Designing a nanobody against HlyU

The target is the transcriptional activator HlyU from Rhodospirillales: MSFFSKIFGLSSMDKEKAKPKDEPVMYEGYAIVPSPDKAESGQWRLSGYIKKLGENPDDPEMERFFLRADTFPSREEAVEFTVRKGRQIIDEQGKRLFVDGEPTGRA

The starting nanobody, numbered sequentially like the target, is: QVQLAESGGGLVQPGGSLRLSCSASGGSFDIFYVGWYRQAPGKQRELVASITLSGDGETNYADSVKGRFTISRDNVEKRVYLEMNNLKPEDTAVYYCNAFADNRFYWGQGTQVTVSS

Predicted complex (target, then binder):
């Protein structure tokens, strides 16, 4: 059983390396977490989260979900444009993004 | 759960130096960011220096510490350091390590730095 797992693990490793990763991007003290979603068309939708530190160490962190109608043929492209949109949202809204103080919301 | 531990704080005279260390344990998650923050009594916590641990290792410094403080990583020991030189009384604060991993922020417990003659 472990011999097969090692062989399939190599296949899994190749599959994992070929797969785009949702690497978070730190921007202006926020974390942009890309999370593209597969649309009905089979394309990838622009979506992700912007996360912010709480005011105190024990406070829950805050997050805002953003989704746009834009779709892309590859997940890697959707990740790239999600990060760009996340930066744009932060640039435009800044502190107002979390002004209501709620732990979650939309942007 | 990722747990962060700071060390290297203490009492030092003006013009002195300290090296803070931040280490992480309790998980196998990649860490994408480490920041050093400080908080003086009655003041808001402020970013001092940060380093991204993915990509090219981009660093950022508060203006008040540029040229005096250096943030660096040791990939072998899996530590992030804050080298603090030419310390001034206004650098007196509790220094906190902050990291982004597993899609969330984690804080250390803090280490006191006191710069006094």
């Amino acid at each position: 059983m472990s011999f097969f797992s090692k062989i399939f693990g190599l296949s899994s490793m190749d599959k994992e390396k070929a797969k785009p990763k949702d690497e978070p991007v730190m921007y202006e003290g926020y974390a942009i977490v890309p999370s593209p979603d597969k649309a009905e068309s089979g394309q990838w939708r622009l979506s992700g989260y912007i996360k912010k530190l709480g005011e105190n160490p024990d406070d829950p962190e805050m997050e805002r979900f953003f989704l746009r109608a834009d779709t892309f043929p590859s997940r890697e492209e959707a990740v790239e444009f999600t990060v760009r949109k996340g930066r744009q949202i932060i640039d435009e809204q800044g502190k107002r993004l979390f002004v209501d103080g709620e732990p979650t919301g939309r942007a | 759960q990722v747990q962060l531990a700071e060390s290297g704080g203490g009492l030092v005279q003006p013009g002195g130096s300290l090296r803070l260390s931040c280490s992480a344990s309790g998980g196998s998650f990649d860490i994408f960011y480490v920041g050093w923050y400080r908080q003086a009594p009655g003041k808001q916590r402020e970013l001092v220096a940060s380093i991204t641990l993915s990509g090219d290792g981009e660093t950022n410094y508060a203006d008040s510490v540029k040229g005096r403080f250096t943030i660096s990583r040791d990939n072998v020991e899996k530590r992030v350091y804050l080298e603090m030189n030419n310390l001034k009384p206004e650098d007196t604060a509790v220094y906190y390590c902050n990291a982004f991993a597993d899609n969330r922020f984690y804080w250390g417990q803090g280490t006191q730095v006191t710069v006094s003659s």

Every structure here is predicted, and every verdict on binding is computed from those structures rather than measured.

Problem: The starting nanobody is our working design. Its CDR3 residue Phe100 rests against target Pro24, Met26 and Ala31. If the p.Phe100Met variant were made, would it lose grip on the target?

Solution: Yes, its predicted grip loosens. No reliable binding pose emerges, so there are no new contacts to inspect. Methionine is hydrophobic too, but a flexible chain may cover this patch less well than a flat ring. Phe100 stays.

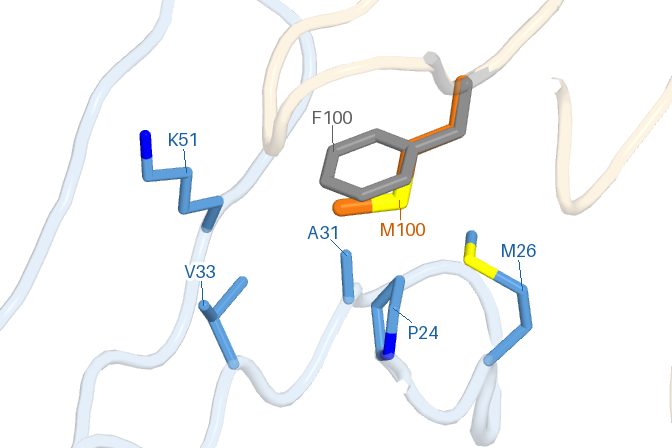
The p.Phe100Met mutation laid onto the earlier pose, with the old side chain gray, the new one orange, and target Pro24, Met26 and Ala31 blue. Only one of the repeated predictions is pictured each time, with dashes for its possible hydrogen bonds; the discussion ignores those that don't recur across predictions.

Problem: Near binder Phe100, Asn103 makes a backbone hydrogen bond to target Lys51, and Arg104 grazes target Glu61. Would a variant with p.Phe100Tyr, p.Asn103Ser and p.Arg104Asp bind more weakly than the working design, or more strongly?

Solution: More weakly, the prediction says, and the pose is uncertain. A hydroxyl may be unwelcome in the hydrophobic patch, or aspartate may repel target Glu61. We cannot separate these effects, and we keep none of the three.

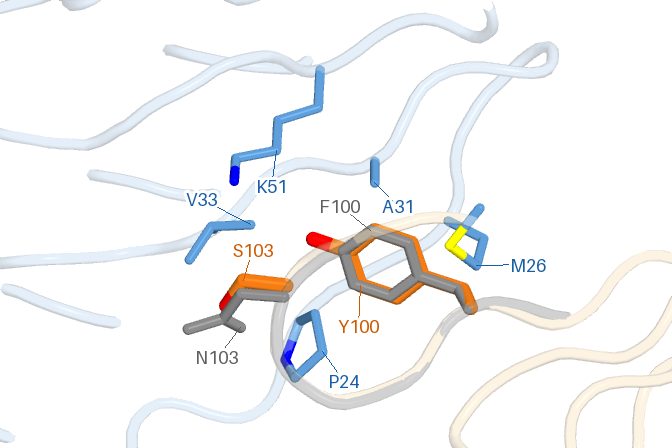
Mutations p.Phe100Tyr and p.Asn103Ser laid onto the earlier pose, by target Pro24, Met26 and Lys51.

Problem: Phe32 in CDR1 lies against target Glu23 and Pro24, while binder Arg104 skims target Glu61. Claim: p.Phe32Tyr with p.Arg104Gln makes a better binder. Agree or disagree?

Solution: Agree, it is predicted to bind better, and it becomes the working design. The pose shifts, but both positions keep their partners, so the contacts do not explain the gain. Tyrosine may suit a partly polar site, though either mutation could be responsible.

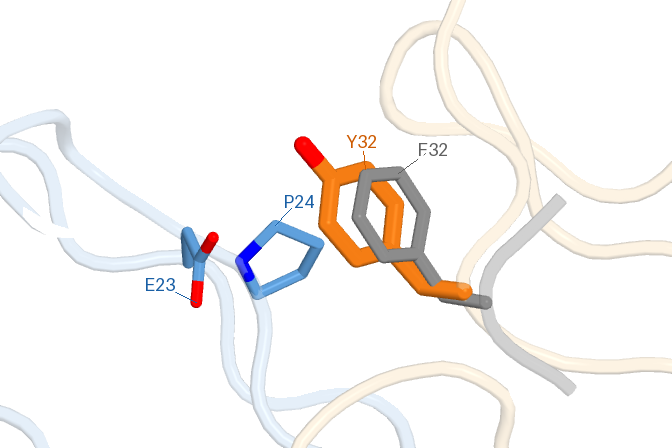
The p.Phe32Tyr mutation beside target Glu23 and Pro24.

Problem: Neither Ser28 in CDR1 nor Gly55 in CDR2 has a lasting contact with the target. If we made p.Ser28Tyr and p.Gly55Arg, would the nanobody lose grip?

Solution: Yes, its modelled grip loosens, and we drop both. The binder shifts, yet neither larger side chain finds a stable partner. The contacts leave this loss unexplained.

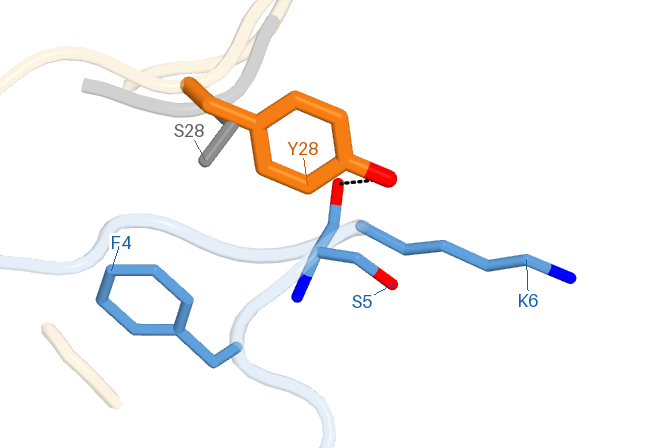
The p.Ser28Tyr mutation near target Phe4, Ser5 and Lys6, with the old binder laid onto the new pose.

Problem: Binder Tyr32 meets target Glu23 and Pro24. Phe105 in CDR3 nestles among target Met26, Ala31, Lys51, Lys52, Leu53 and Glu61, with a backbone hydrogen bond to the last. Would p.Tyr32Val with p.Phe105Met bind more weakly or more strongly?

Solution: Far more weakly, by prediction, so both are discarded. Val32 keeps the same partners, but Met105 holds only target Leu53. As the binder moves, its Tyr37, Asn98 and Trp107 all leave that leucine, and new contacts with target Glu23, Glu55 and Asn56 do not compensate. The ring at 105 may anchor this surface, though the valine could share the blame.

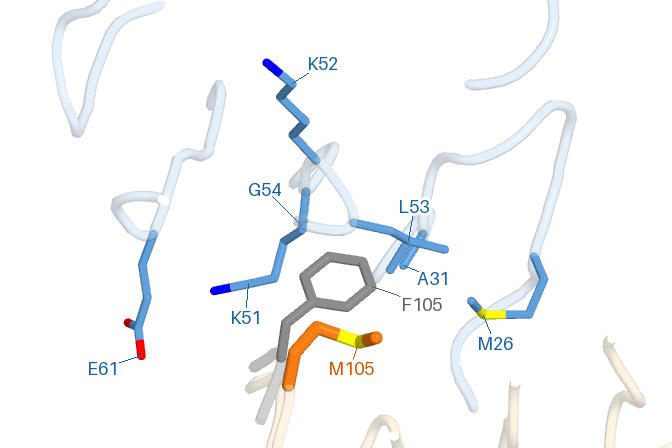
The p.Phe105Met mutation among target Met26, Ala31, Lys51, Leu53 and Glu61.

Problem: Asp102 in CDR3 lacks a regular partner on the target. Claim: p.Asp102Gly improves on the working design. Agree or disagree?

Solution: Disagree; computed binding is worse, so Asp102 stays. Glycine makes no lasting contact either, and the pose moves. Its extra backbone freedom may unsettle the loop that presents binder Phe100 and Phe105.

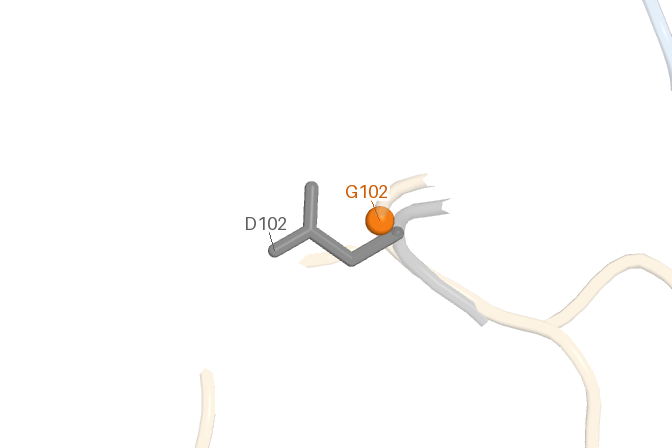
The p.Asp102Gly mutation, with no target residue close enough to draw.

Problem: Return to binder Ser28, which has no consistent contact. If p.Ser28Tyr were made alone, would the nanobody lose grip?

Solution: Yes, its grip is expected to loosen, and we set the variant aside. The pose changes while Tyr28 stays unengaged, so the contacts offer no reason.

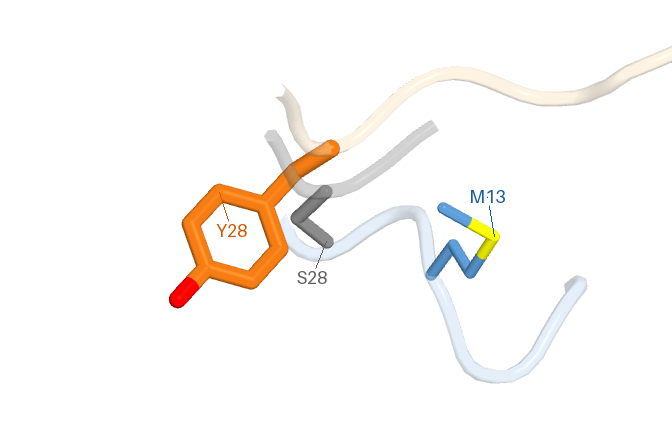
The p.Ser28Tyr mutation near target Met13, with the old binder laid onto the new pose.

Problem: Ser54 in CDR2 brushes target Glu23, which binder Tyr32 also touches, and binder Phe105 spans the site around target Lys51 and Leu53. Would p.Tyr32Phe, p.Ser54Met and p.Phe105Ser together weaken binding or strengthen it?

Solution: They weaken predicted binding greatly and leave no dependable pose, so we keep none. Small, polar serine probably cannot fill the space of the ring at 105, although this variant does not isolate it.

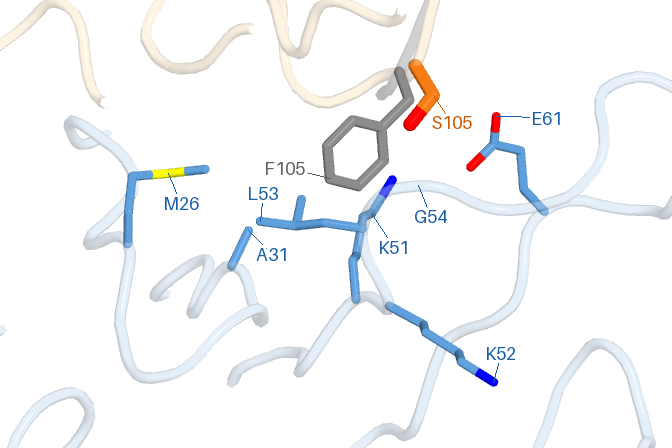
The p.Phe105Ser mutation with target Met26, Ala31, Lys51, Leu53 and Glu61.

Problem: Tyr33 in CDR1 leans on just one target residue, Met26. Claim: p.Tyr33Asn gives a better binder. Agree or disagree?

Solution: Disagree; it binds far worse in the model, and Tyr33 stays. Asn33 hardly reaches Met26. In the altered pose, binder Phe100 loses that methionine and Phe105 loses target Lys52, although framework Gln44 gains a hydrogen bond to target Glu55. A short amide seems a poor cover for a hydrophobic side chain.

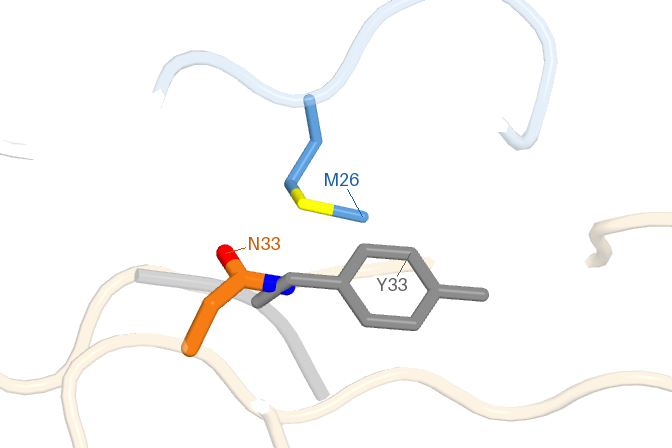
The p.Tyr33Asn mutation beside target Met26.

Problem: Asn98 in CDR3 touches target Leu53, binder Phe105 occupies its broad site around that leucine, and binder Ser28 has no settled partner. If we made p.Ser28Tyr, p.Asn98Val and p.Phe105Tyr, would the nanobody lose grip?

Solution: No, its predicted grip tightens, and all three enter the working design. Val98 offers Leu53 a hydrophobic neighbor. Tyr105 gives up target Met26 and Ala31 but retains Lys51, Lys52, Leu53 and Glu61, including the backbone bond. As the pose shifts, framework Arg45 trades target Pro57 for Leu53 and hydrogen bonds to the backbone of Gly54 and Glu55. Since p.Ser28Tyr was unfavorable alone, the gain probably comes from one or both of the others.

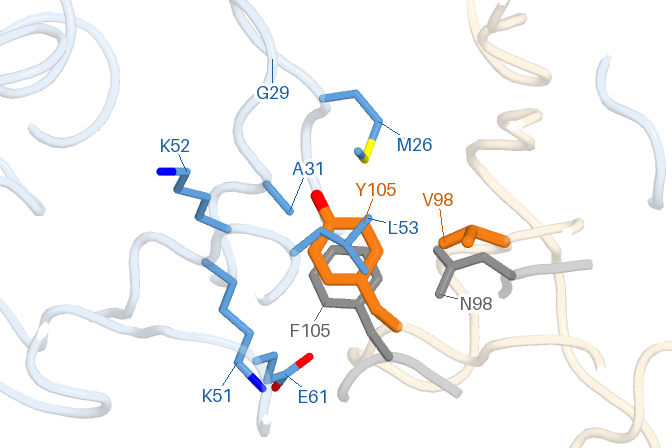
Mutations p.Phe105Tyr and p.Asn98Val near target Lys51, Lys52, Leu53 and Glu61.

Problem: Binder Tyr32 now reaches target Glu23, Pro24 and Met26, and binder Phe100 covers target Pro24, Met26, Ala31, Val33 and Lys51. Would p.Tyr32Phe with p.Phe100Asn bind more weakly or more strongly?

Solution: Much more weakly, as computed, with no trustworthy pose, so we reject both. Asparagine probably suits this largely nonpolar patch badly. The change at 32 may contribute, but each variant replacing Phe100 has left the pose uncertain.

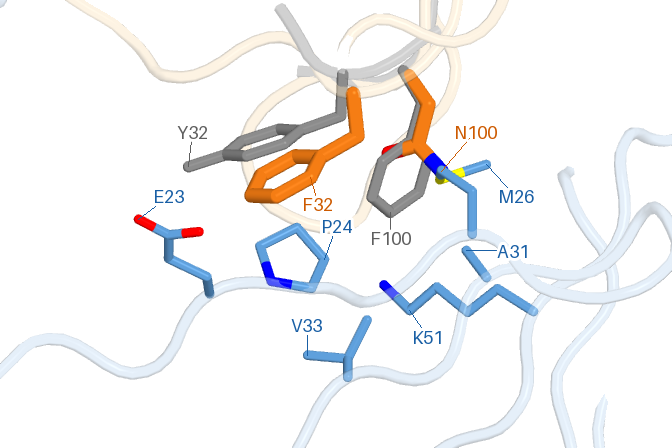
Mutations p.Tyr32Phe and p.Phe100Asn laid onto the earlier pose, by target Pro24, Met26, Ala31 and Val33.

Problem: The binder's own Leu53, in CDR2, touches target Phe3, while its Glu58 has no persistent partner. Its Tyr105 lies along target Lys51, Lys52, Leu53 and Glu61. Claim: p.Leu53Phe, p.Glu58Thr and p.Tyr105Phe together improve binding. Agree or disagree?

Solution: Disagree; modelled binding is worse, and none is retained. Binder Phe53 meets target Phe4, Thr58 stays free, and Phe105 regains target Met26 and Ala31 but no longer rests against Lys52 or Glu61. In the new pose, binder Ser54 bonds to target Glu23, but Tyr32 and Phe100 lose Met26, and Asn103 loses target Val33. This fits a preference for tyrosine at 105 without proving it.

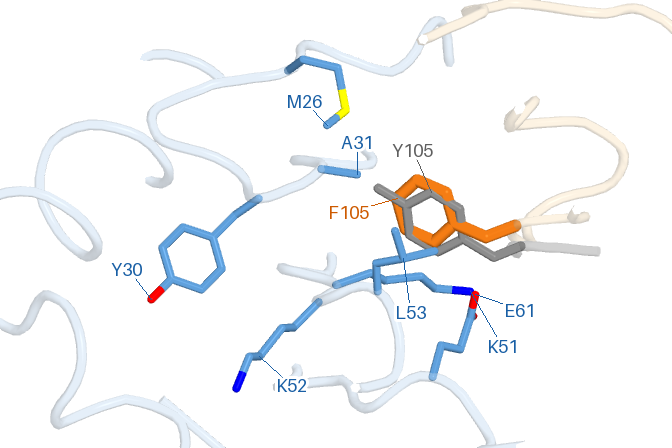
The p.Tyr105Phe mutation among target Met26, Ala31, Lys51, Leu53 and Glu61.

Problem: Consider binder Tyr105 alone, still against target Lys51, Lys52, Leu53 and Glu61. Would the p.Tyr105His variant lose grip?

Solution: Yes, its predicted grip loosens sharply, so Tyr105 stays. Histidine adds a hydrogen bond to Glu61 but loses both lysines. The binder shifts, with its Tyr32 and Phe100 leaving target Met26 as framework Tyr37 and Leu47 meet it. Apparently an extra hydrogen bond cannot replace a larger ring lying along the lysines.

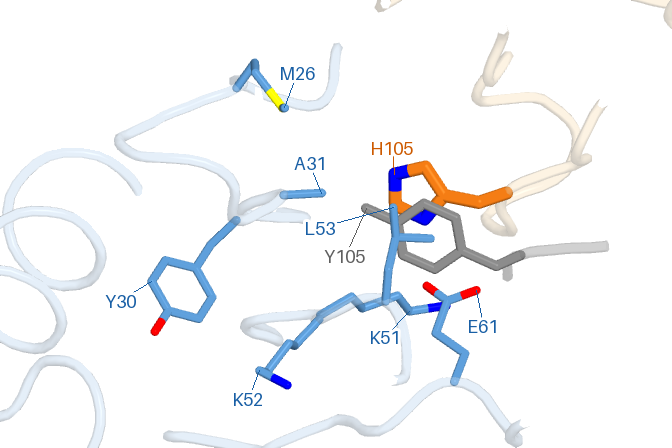
The p.Tyr105His mutation near target Lys51, Lys52, Leu53 and Glu61.

Problem: Thr52 in CDR2 sits against target Met26. Would p.Thr52Ile bind more weakly than the working design, or more strongly?

Solution: More strongly, by prediction, and we carry it forward. The pose adjusts and Ile52 keeps the same partner. Isoleucine branches next to the backbone as threonine does, but has hydrocarbon in place of the hydroxyl, which probably suits methionine better.

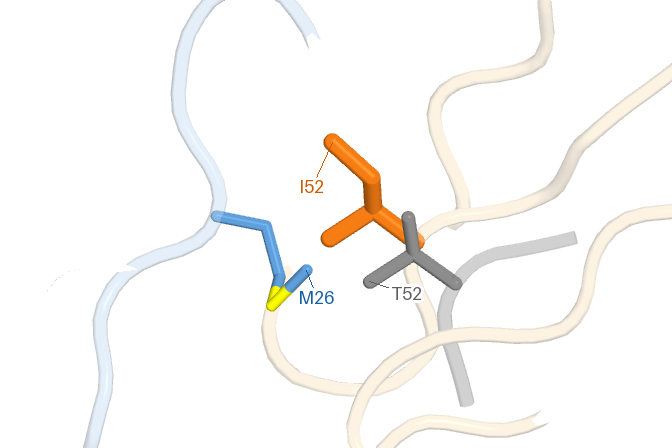
The p.Thr52Ile mutation beside target Met26.

Problem: Binder Ile52 touches target Met26, while binder Asn103 rests on target Val33 and bonds through its backbone to Lys51. Claim: p.Ile52Leu with p.Asn103His makes a better binder. Agree or disagree?

Solution: Disagree; it is expected to bind far worse, and we drop both. His103 preserves both contacts, but the pose moves, Leu52 only grazes Met26, and binder Tyr32 loses it. Shape may matter as much as hydrophobicity at 52, though we cannot clear the histidine.

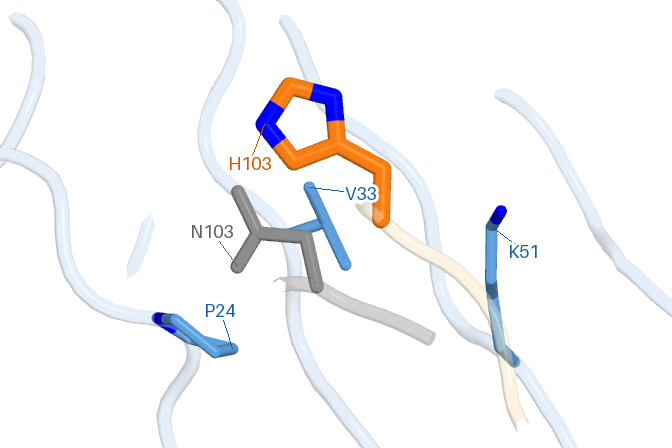
The p.Asn103His mutation near target Pro24, Val33 and Lys51.

Problem: In CDR1, Gly27 has no regular contact, Phe29 skims target Gly9, and Tyr32 covers target Glu23, Pro24 and Met26. If we made p.Gly27Met, p.Phe29Met and p.Tyr32Thr, would the nanobody lose grip?

Solution: Yes, its computed grip becomes far looser, and the working design stands. Neither new methionine settles on the target, Thr32 reaches only Pro24, and binder Ile52 slips off Met26. Losing the ring at 32 is a plausible cause, though not an isolated one.

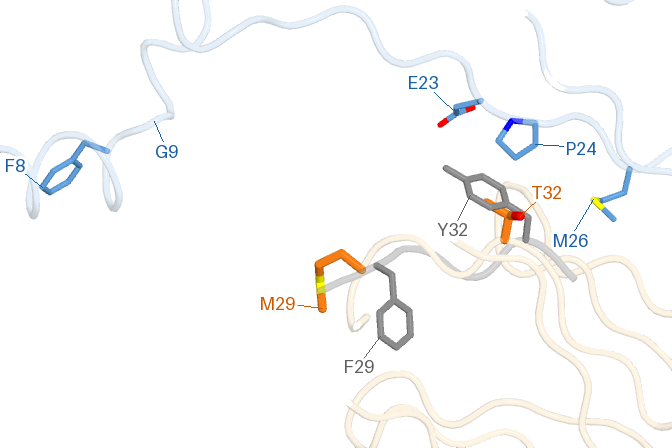
Mutations p.Tyr32Thr and p.Phe29Met with target Gly9, Glu23, Pro24 and Met26.

Problem: Asp30 in CDR1 has no lasting partner, and binder Leu53 now just brushes target Phe8. Would p.Asp30Ser with p.Leu53Met bind more weakly or more strongly?

Solution: More strongly, in the prediction, and we keep both. Neither new residue holds the target, so the benefit appears indirect. With the pose shifted, framework Gln44 meets target Glu55, and Arg45 gains backbone-mediated hydrogen bonds with target Leu53 and Glu55, while binder Phe100 lets go of target Met26. We cannot say which mutation drives this.

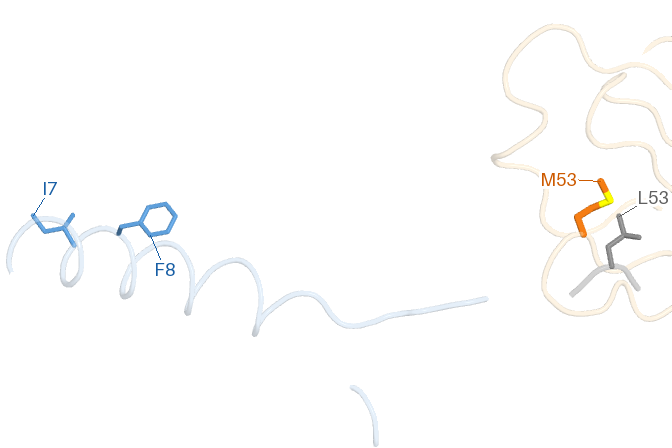
The p.Leu53Met mutation near target Ile7 and Phe8.

This working design is the best overall, predicted to bind far better than the starting nanobody, with a confidently modelled interface. It carries p.Ser28Tyr, p.Asp30Ser, p.Phe32Tyr, p.Thr52Ile, p.Leu53Met, p.Asn98Val, p.Arg104Gln and p.Phe105Tyr.

Its sequence is: QVQLAESGGGLVQPGGSLRLSCSASGGYFSIYYVGWYRQAPGKQRELVASIIMSGDGETNYADSVKGRFTISRDNVEKRVYLEMNNLKPEDTAVYYCVAFADNQYYWGQGTQVTVSS

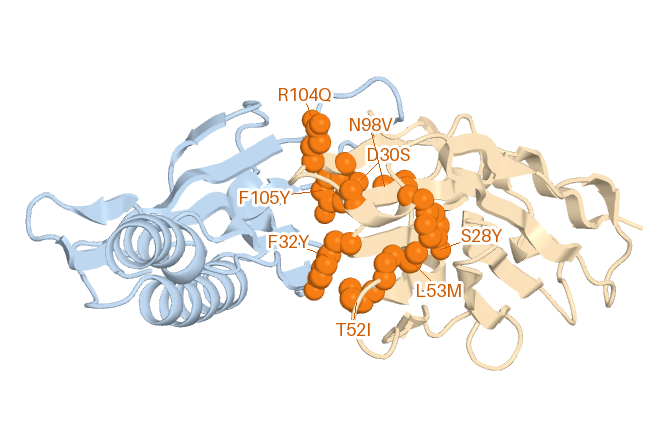
The whole final complex, with the target pale blue, the binder pale orange, and side chains that differ from the start as orange spheres.

What, then, does this target want from a binder? The predictions favor aromatic and hydrophobic cover around target Pro24, Met26 and Leu53. Binder Tyr32, Tyr33 and Ile52 gather around Met26. Binder Phe100 covers target Pro24, Ala31, Val33 and Lys51, while Tyr105 reaches from target Met26 across Lys51, Lys52 and Leu53 to Glu61. Binder Tyr37, Val98 and Trp107 surround that leucine.

They also favor hydrogen bonds around this core: from the backbone of binder residues 103 and 105 to target Lys51 and Glu61, from framework Gln39 and Arg45 to the target loop between Leu53 and Asn56, and from binder Ser54 to target Glu23. They disfavor smaller side chains at binder positions 32, 33 and 105, replacing Phe100, glycine at 102, and possibly leucine at 52. The evidence is cleanest for Tyr33, Ile52, Phe100, Asp102 and Tyr105, where single mutations isolate the effect.